Student: The target is a winged helix-turn-helix domain-containing protein from Lactobacillaceae: MCPFRTYTVDCKINPNSVRINFTIYHNYYNGELTINFDSQTVKVNQNEIHLTPTEYKVLIILAENTSRVLTHRYLLKEVWGTESVEDTSSLRVTIATLRKKIEVNTQNQYIKTHIGVGYQMVQLDS

The starting nanobody, numbered sequentially along its chain, is: QVQLVESGGGLVQAGGSLRLSCAASGSLSDDDGFGWYRQAPGKQRELVAAIYFDGDTKYADSVKGRFTLSRDNAKNTVYLQMNSLKPEDTAVYYCNVRGSGNYWGQGTQVTVSS

Folding the sequences together gives this model.
């Protein structure tokens, strides 16, 4: 199974020759959103956008789990190292800032809120 | 499921004003934000103004100082006050709600005659 089949055409072109070393498949593609994991470069419609380290970390965790709903607890633990879900304000602010940076200049929604549960990176049709 | 009803569009002379309304019905999340987008014939749909759940706003450069976005949370309604209208503001204006879903109104025509 190719773990990056939603990211690049490269996995689909040569399924039997996909290298186990994932350095060849270090790009994520979703609609107008592109992430180069090597350079930590994020683009929307070919325009590079600046993210803080925290914003980038939230974005790539969502992107790596595209289509899966990630809980508030999971995201807080992975990004902020907290076991407590009493204060989701840092996560909510980070999600709002990501939306302002990746969604406002496009008709596409990338980050969906699941009320009372968490957030999901939505896979767009290309 | 959220339904959006736009109103307030029409024909106005250059320099005039219009006030667009967008009323949302159904279940909204506290994370949902509102936006106005517009599309002129032959052009791509573009942002006009947005308000996010934290009260922060964003305006397109072409409308700053002329357009004002406001929100009535009790009515789940946003308003776009458009002053000093120009012929280049002519477009179909669409209301958008994003967050728990991605909902669009059907659009309201704004025409600014010279």

Tutor: Every structure and binding effect here, however plausible, is computed rather than measured.

Student: The first trial changes the binder's Tyr52 to Leu in CDR2, where the tyrosine rests against target Lys100. Is that an upgrade?

Tutor: Yes, it's a predicted upgrade, and we keep it. Leu52 touches both Ala96 and Lys100 on the target's helix. A compact, branched side chain probably fits better against alanine's methyl group and lysine's hydrocarbon stem.

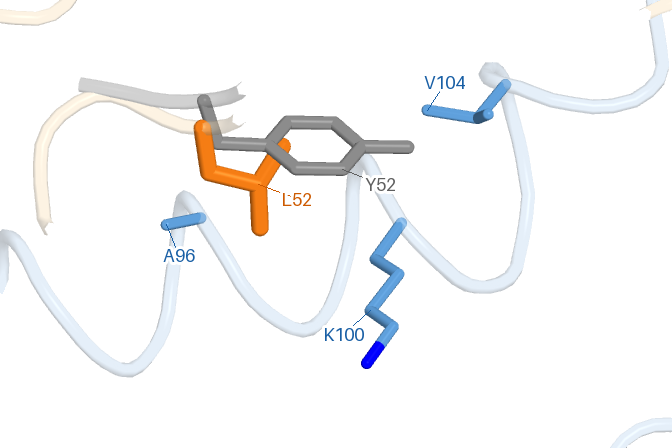
Tyr52 to Leu near target Ala96, Lys100 and Val104, with the old side chain gray, the new one orange and target residues blue. The close-ups each come from a single predicted structure, whose polar contacts are dashed; the description keeps to bonds found in a majority of the models.

Student: In CDR3, Gly101 makes a backbone hydrogen bond to target Gln109. Would Gly101 to Leu help or hurt?

Tutor: Hurt, badly, in the prediction. That bond survives, but neighboring Asn102 loses its bond to the backbone of target Gln107. The loop may need glycine's flexibility here.

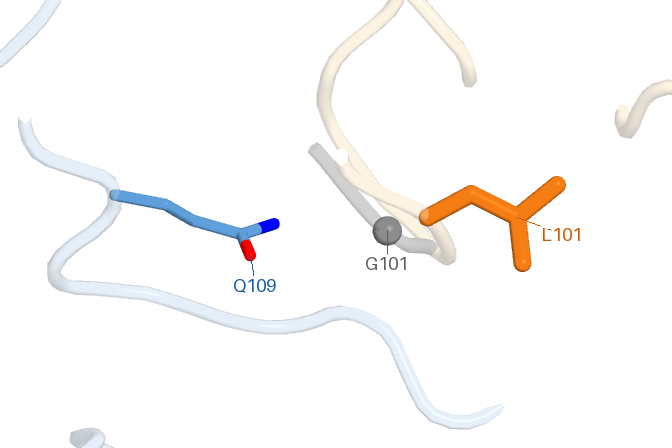
Gly101 to Leu beside target Gln109.

Student: What's the binding outcome of Lys58 to Ala? This CDR2 lysine touches target Lys100 and hydrogen-bonds to target Asn105.

Tutor: No meaningful shift is predicted, so Lys58 stays for now. Alanine only grazes target Lys100 and Val104, which suggests the lysine's contacts contribute little.

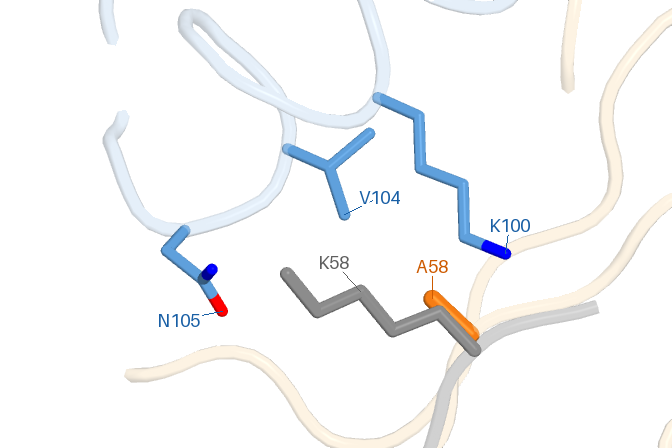
Lys58 to Ala near target Lys100, Val104 and Asn105.

Student: Now take Leu52 to Tyr, Gly101 to Ser and Asn102 to Arg together. Leu52 touches target Ala96 and Lys100, the other two contact target Gln109, and Asn102 also bonds to target Gln107. Is this an upgrade over the best design so far?

Tutor: No, it's a large predicted downgrade. The binder shifts: Tyr52 loses target Ala96, Ser101 merely brushes target Lys112, and Arg102 finds no steady partner. Loosening CDR3 probably matters, but the three effects can't be separated.

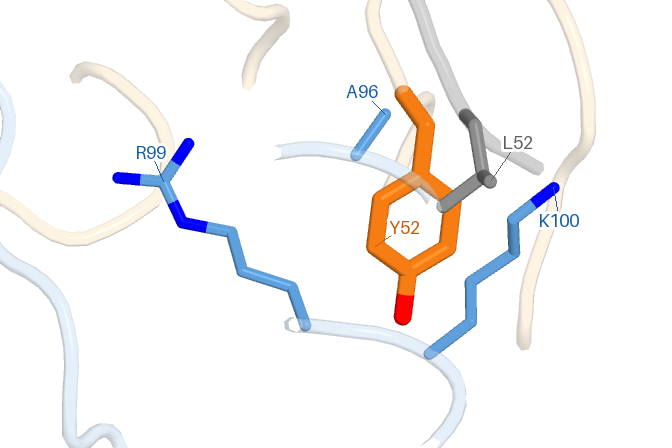
Leu52 to Tyr near target Ala96, Arg99 and Lys100.

Student: Ala50, in CDR2, sits against target Val104. Would Ala50 to Met help or hurt?

Tutor: The prediction says help, so Met50 carries forward. Methionine itself makes no steady target contact. The binder's Phe53 trades target Arg92 for Arg99 and Val104, and framework Arg45 gains a hydrogen bond to target Gln107. The benefit may be indirect, and the contacts don't fully explain it.

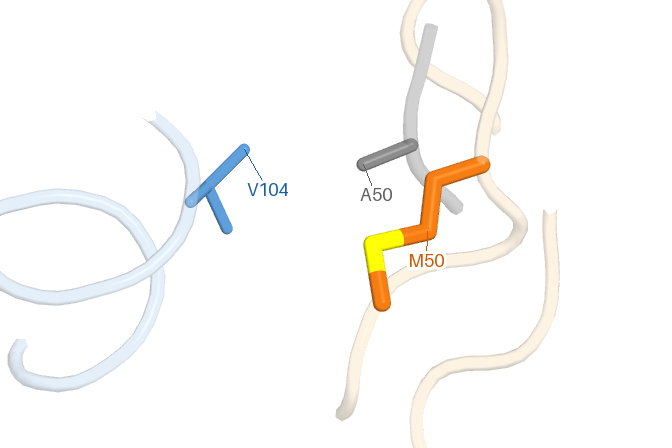
Ala50 to Met near target Val104.

Student: What comes of Asp31 to Lys, Arg98 to Pro and Ser100 to Leu? Asp31, in CDR1, forms a salt bridge with target Arg92. In CDR3, Arg98 hydrogen-bonds to the backbone of target Glu103, Thr106 and Asn108, while Ser100 only skims the target.

Tutor: A large reduction in predicted binding. The binder docks differently, with Pro98 against target Leu70 and Tyr74, Leu100 grazing target Arg68, and Lys31 without a steady partner. Reversing a charge and removing arginine's hydrogen bonds could each undermine the original site.

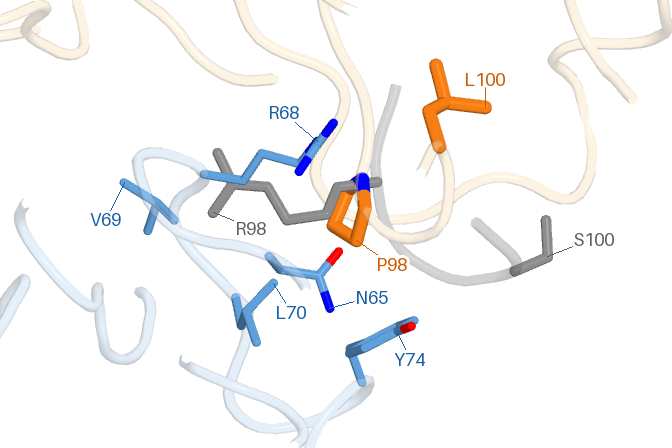
Arg98 to Pro and Ser100 to Leu near target Arg68, Leu70 and Tyr74, with the old binder laid onto the new pose.

Student: Is Gly99 to Tyr an upgrade? This CDR3 glycine's backbone bonds to target Arg99 and Gln109, and pairs with the backbone of target Thr113.

Tutor: No, it's a severe computed downgrade, and the binder can't be placed reliably. Such close backbone pairing probably leaves little room for a ring.

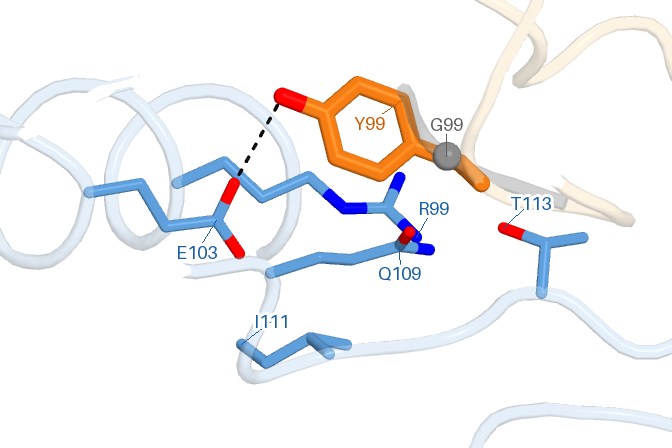
Gly99 to Tyr near target Arg99, Gln109 and Thr113.

Student: Ser29, in CDR1, leans on target Ile115. Would Ser29 to Asp help or hurt?

Tutor: Neither, really, as modelled, so we keep serine. Aspartate makes the same contact, and its charge presumably has little to gain beside a nonpolar residue.

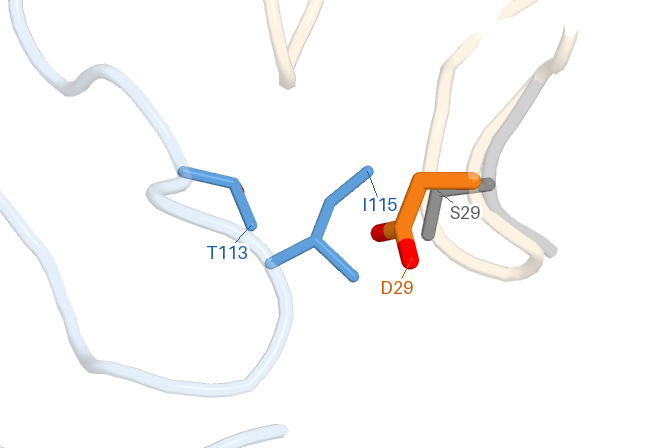
Ser29 to Asp near target Thr113 and Ile115.

Student: What's the outcome of Phe53 to Tyr, Arg98 to Trp and Asn102 to Arg? Phe53, in CDR2, touches target Ala96, Arg99 and Val104, while Arg98 and Asn102 hold the target loop around Gln107.

Tutor: A steep reduction in predicted binding, with no trustworthy arrangement of the complex. Replacing both loop-binding side chains is a plausible cause, but no single mutation can be blamed.

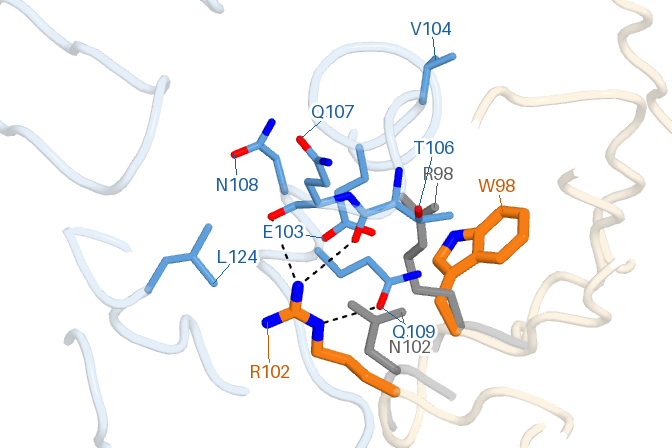
Arg98 to Trp and Asn102 to Arg near target Glu103, Thr106, Gln107 and Gln109.

Student: Is Arg98 to His alone an upgrade? Besides its bonds to the target backbone, the arginine lies against target Glu103 and Gln109.

Tutor: No, it's a major predicted downgrade. Histidine hydrogen-bonds to target Glu103 and Gln109, but the bonds to Thr106 and Asn108 disappear. Shorter and mostly neutral, it probably can't span those backbone oxygens as arginine's charged tip does.

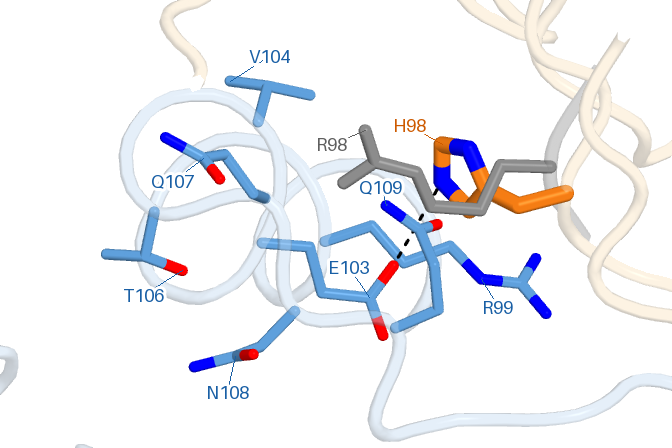
Arg98 to His near target Glu103, Thr106, Asn108 and Gln109.

Student: Would Phe53 to Trp, Asp54 to Phe and Ser100 to Leu help or hurt? Phe53 rests on the target helix, Asp54 just reaches target Ala96, and Ser100 lightly touches the area around target Thr113.

Tutor: They're predicted to hurt greatly, and no dependable binding position emerges. All three add bulk, so crowding is possible, though the contacts can't tell us where.

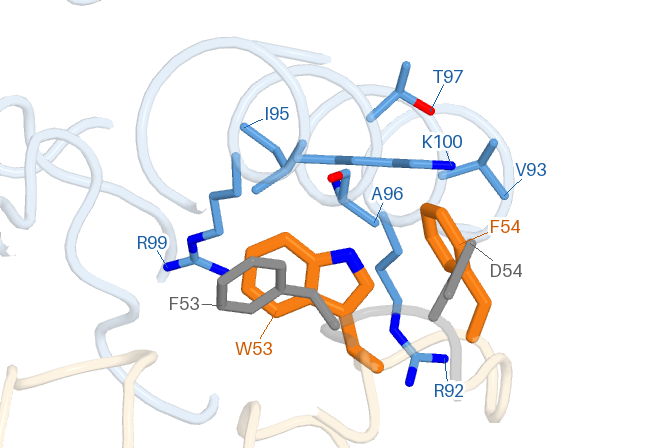
Phe53 to Trp and Asp54 to Phe near target Arg92, Ala96 and Lys100, with the variant laid onto the earlier design's pose.

Student: What's the binding outcome of Ser29 to Leu, Asp31 to Tyr and Arg98 to Tyr? The originals contact target Ile115, Arg92 and the loop after Glu103, respectively.

Tutor: A large predicted reduction, and the binder moves. Leu29 and Tyr31 bond through their backbones to target Arg92, and Tyr98 bonds to target Glu103. But framework Tyr37 loses its bond to target Val104, and Arg45 lets go of target Gln107. This fits a need for Arg98, without isolating it.

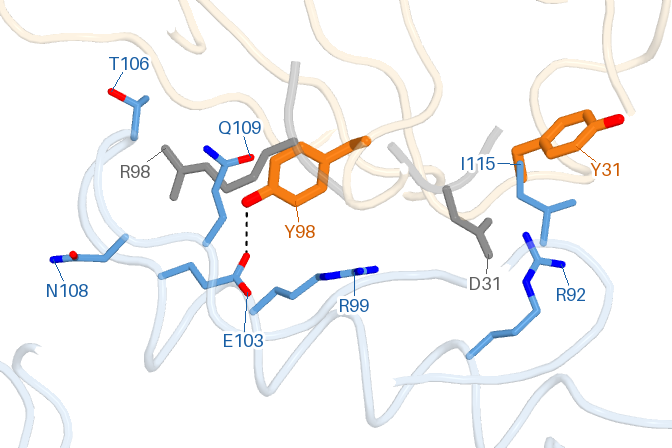
Arg98 to Tyr and Asp31 to Tyr near target Arg92, Glu103, Gln109 and Ile115.

Student: Is Gly99 to Thr an upgrade? The glycine still bonds to target Arg99, Gln109 and Thr113.

Tutor: No, it's a sharp downgrade in the model. Of those bonds, threonine keeps only the one to Gln109. Even a modest side chain seems to disturb this stretch of backbone.

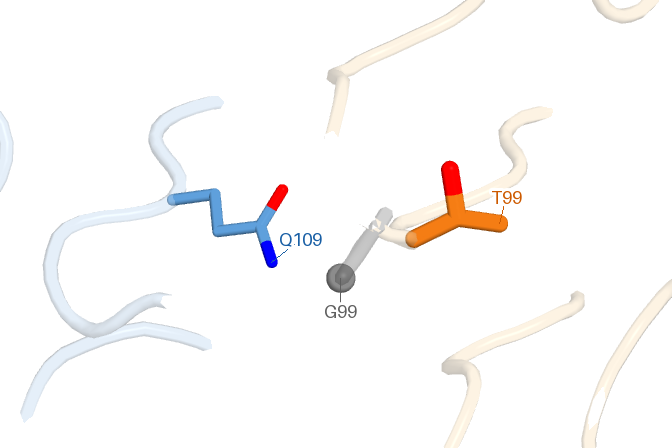
Gly99 to Thr near target Gln109, with the old binder laid onto the new pose.

Student: Would Gly33 to Met, Met50 to Ala and Lys58 to Ala help or hurt? Neither Gly33, in CDR1, nor Met50 has a steady target contact, and Lys58 now only brushes target Val104.

Tutor: Help, by the prediction, and all three carry forward. Met33 nestles against target Arg99, Lys100, Glu103 and Val104, while both alanines make only glancing contact. The binder's Asp31 gives up target Arg92 and engages Ile95 and Arg99. Flexible, nonpolar methionine plausibly suits the valine and the hydrocarbon stems of those charged residues, though it is never tried alone.

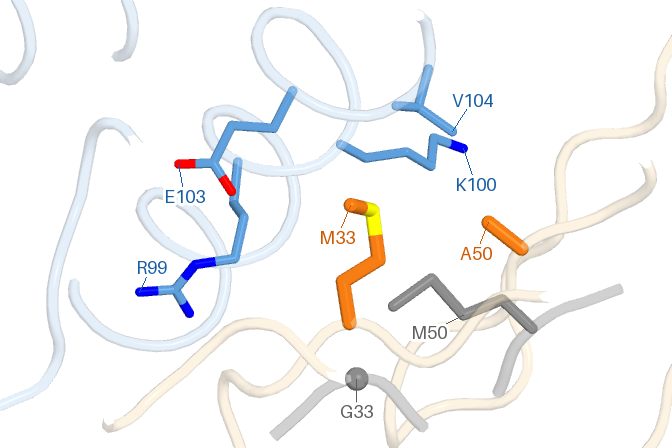
Gly33 to Met and Met50 to Ala near target Arg99, Lys100, Glu103 and Val104.

Student: What does Gly99 to Tyr do in this new setting, where the glycine's backbone bonds to target Gln109 and Thr113?

Tutor: It greatly reduces predicted binding. Tyrosine keeps both bonds and lies against target Arg99, but the binder's Asp30 loses target Arg92, and Asp31 swaps target Ile95 and Arg99 for Arg92. Accommodating the ring may disturb CDR1.

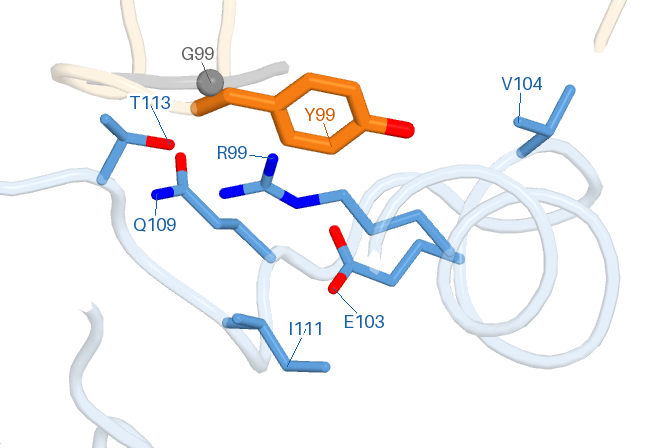
Gly99 to Tyr near target Arg99, Glu103, Gln109 and Thr113.

Student: Asp32, in CDR1, makes only faint contact with target Arg99. Is Asp32 to Glu an upgrade?

Tutor: No, it's a predicted sideways move, so aspartate stays. Glutamate's contact is just as faint, so the extra length apparently adds nothing.

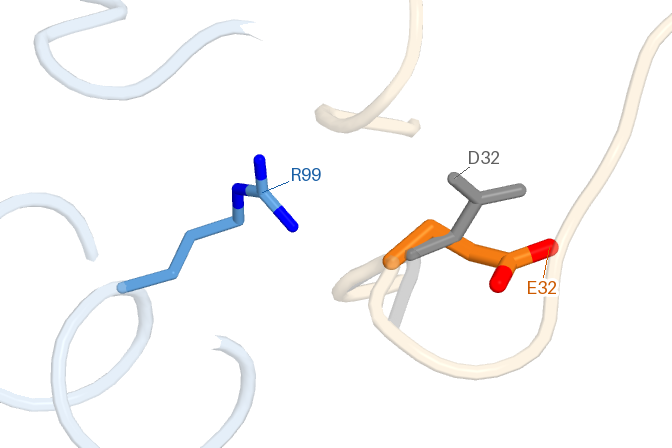
Asp32 to Glu near target Arg99.

Student: Would Ser100 to Gly help or hurt? The serine skims target Lys112, Thr113 and Ile115.

Tutor: Neither, according to the prediction, and serine remains. Glycine also just skims the surface, suggesting that the hydroxyl contributes little.

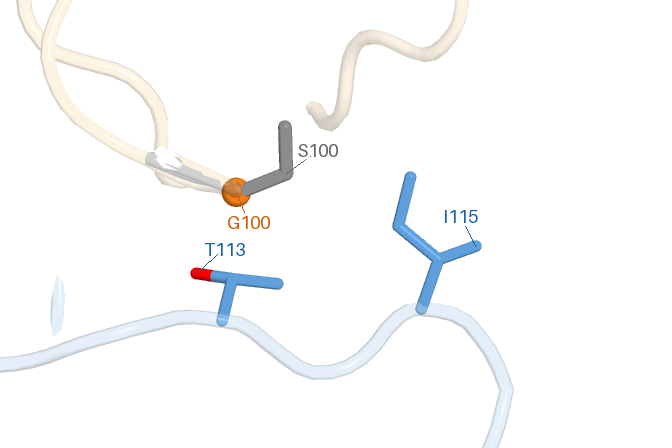
Ser100 to Gly near target Thr113 and Ile115.

Student: Which design is best overall?

Tutor: The one carrying Gly33 to Met, Tyr52 to Leu and Lys58 to Ala, with position 50 back at alanine. Its interface is confidently modelled, and it is predicted to bind far better than the start: QVQLVESGGGLVQAGGSLRLSCAASGSLSDDDMFGWYRQAPGKQRELVAAILFDGDTAYADSVKGRFTLSRDNAKNTVYLQMNSLKPEDTAVYYCNVRGSGNYWGQGTQVTVSS

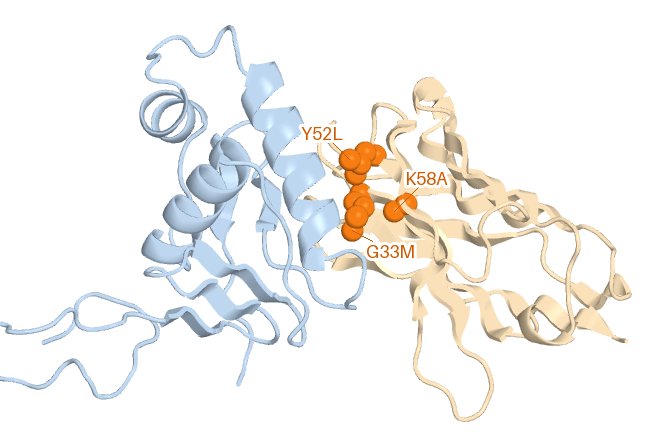
The final complex, with the target pale blue, the binder pale orange and side chains that differ from the start as orange spheres.

Student: So what does this target want from a binder?

Tutor: The predictions favor a CDR3 that fits closely through hydrogen bonds. The binder's Arg98 reaches the backbone of target Glu103, Thr106 and Asn108, Gly99 pairs with target Thr113, and Gly101 and Asn102 hold target Gln109. Framework Tyr37, Arg45, Leu47 and Trp104 add contacts at target Val104 and Gln107.

Against the target helix, they favor nonpolar, nonaromatic side chains at binder positions 52 and probably 33, as in Leu52 and Met33. Acidic residues sit alongside, with Asp31 pairing with target Arg99 and Asp56 with target Lys100. Binder positions 29, 32, 58 and 100 tolerate the small or conservative substitutions tried singly.

They argue against replacing the binder's Arg98 or adding side chains at Gly99 and Gly101. Bulkier residues at 53 and 54 also fare poorly, though only in combinations that leave the cause uncertain.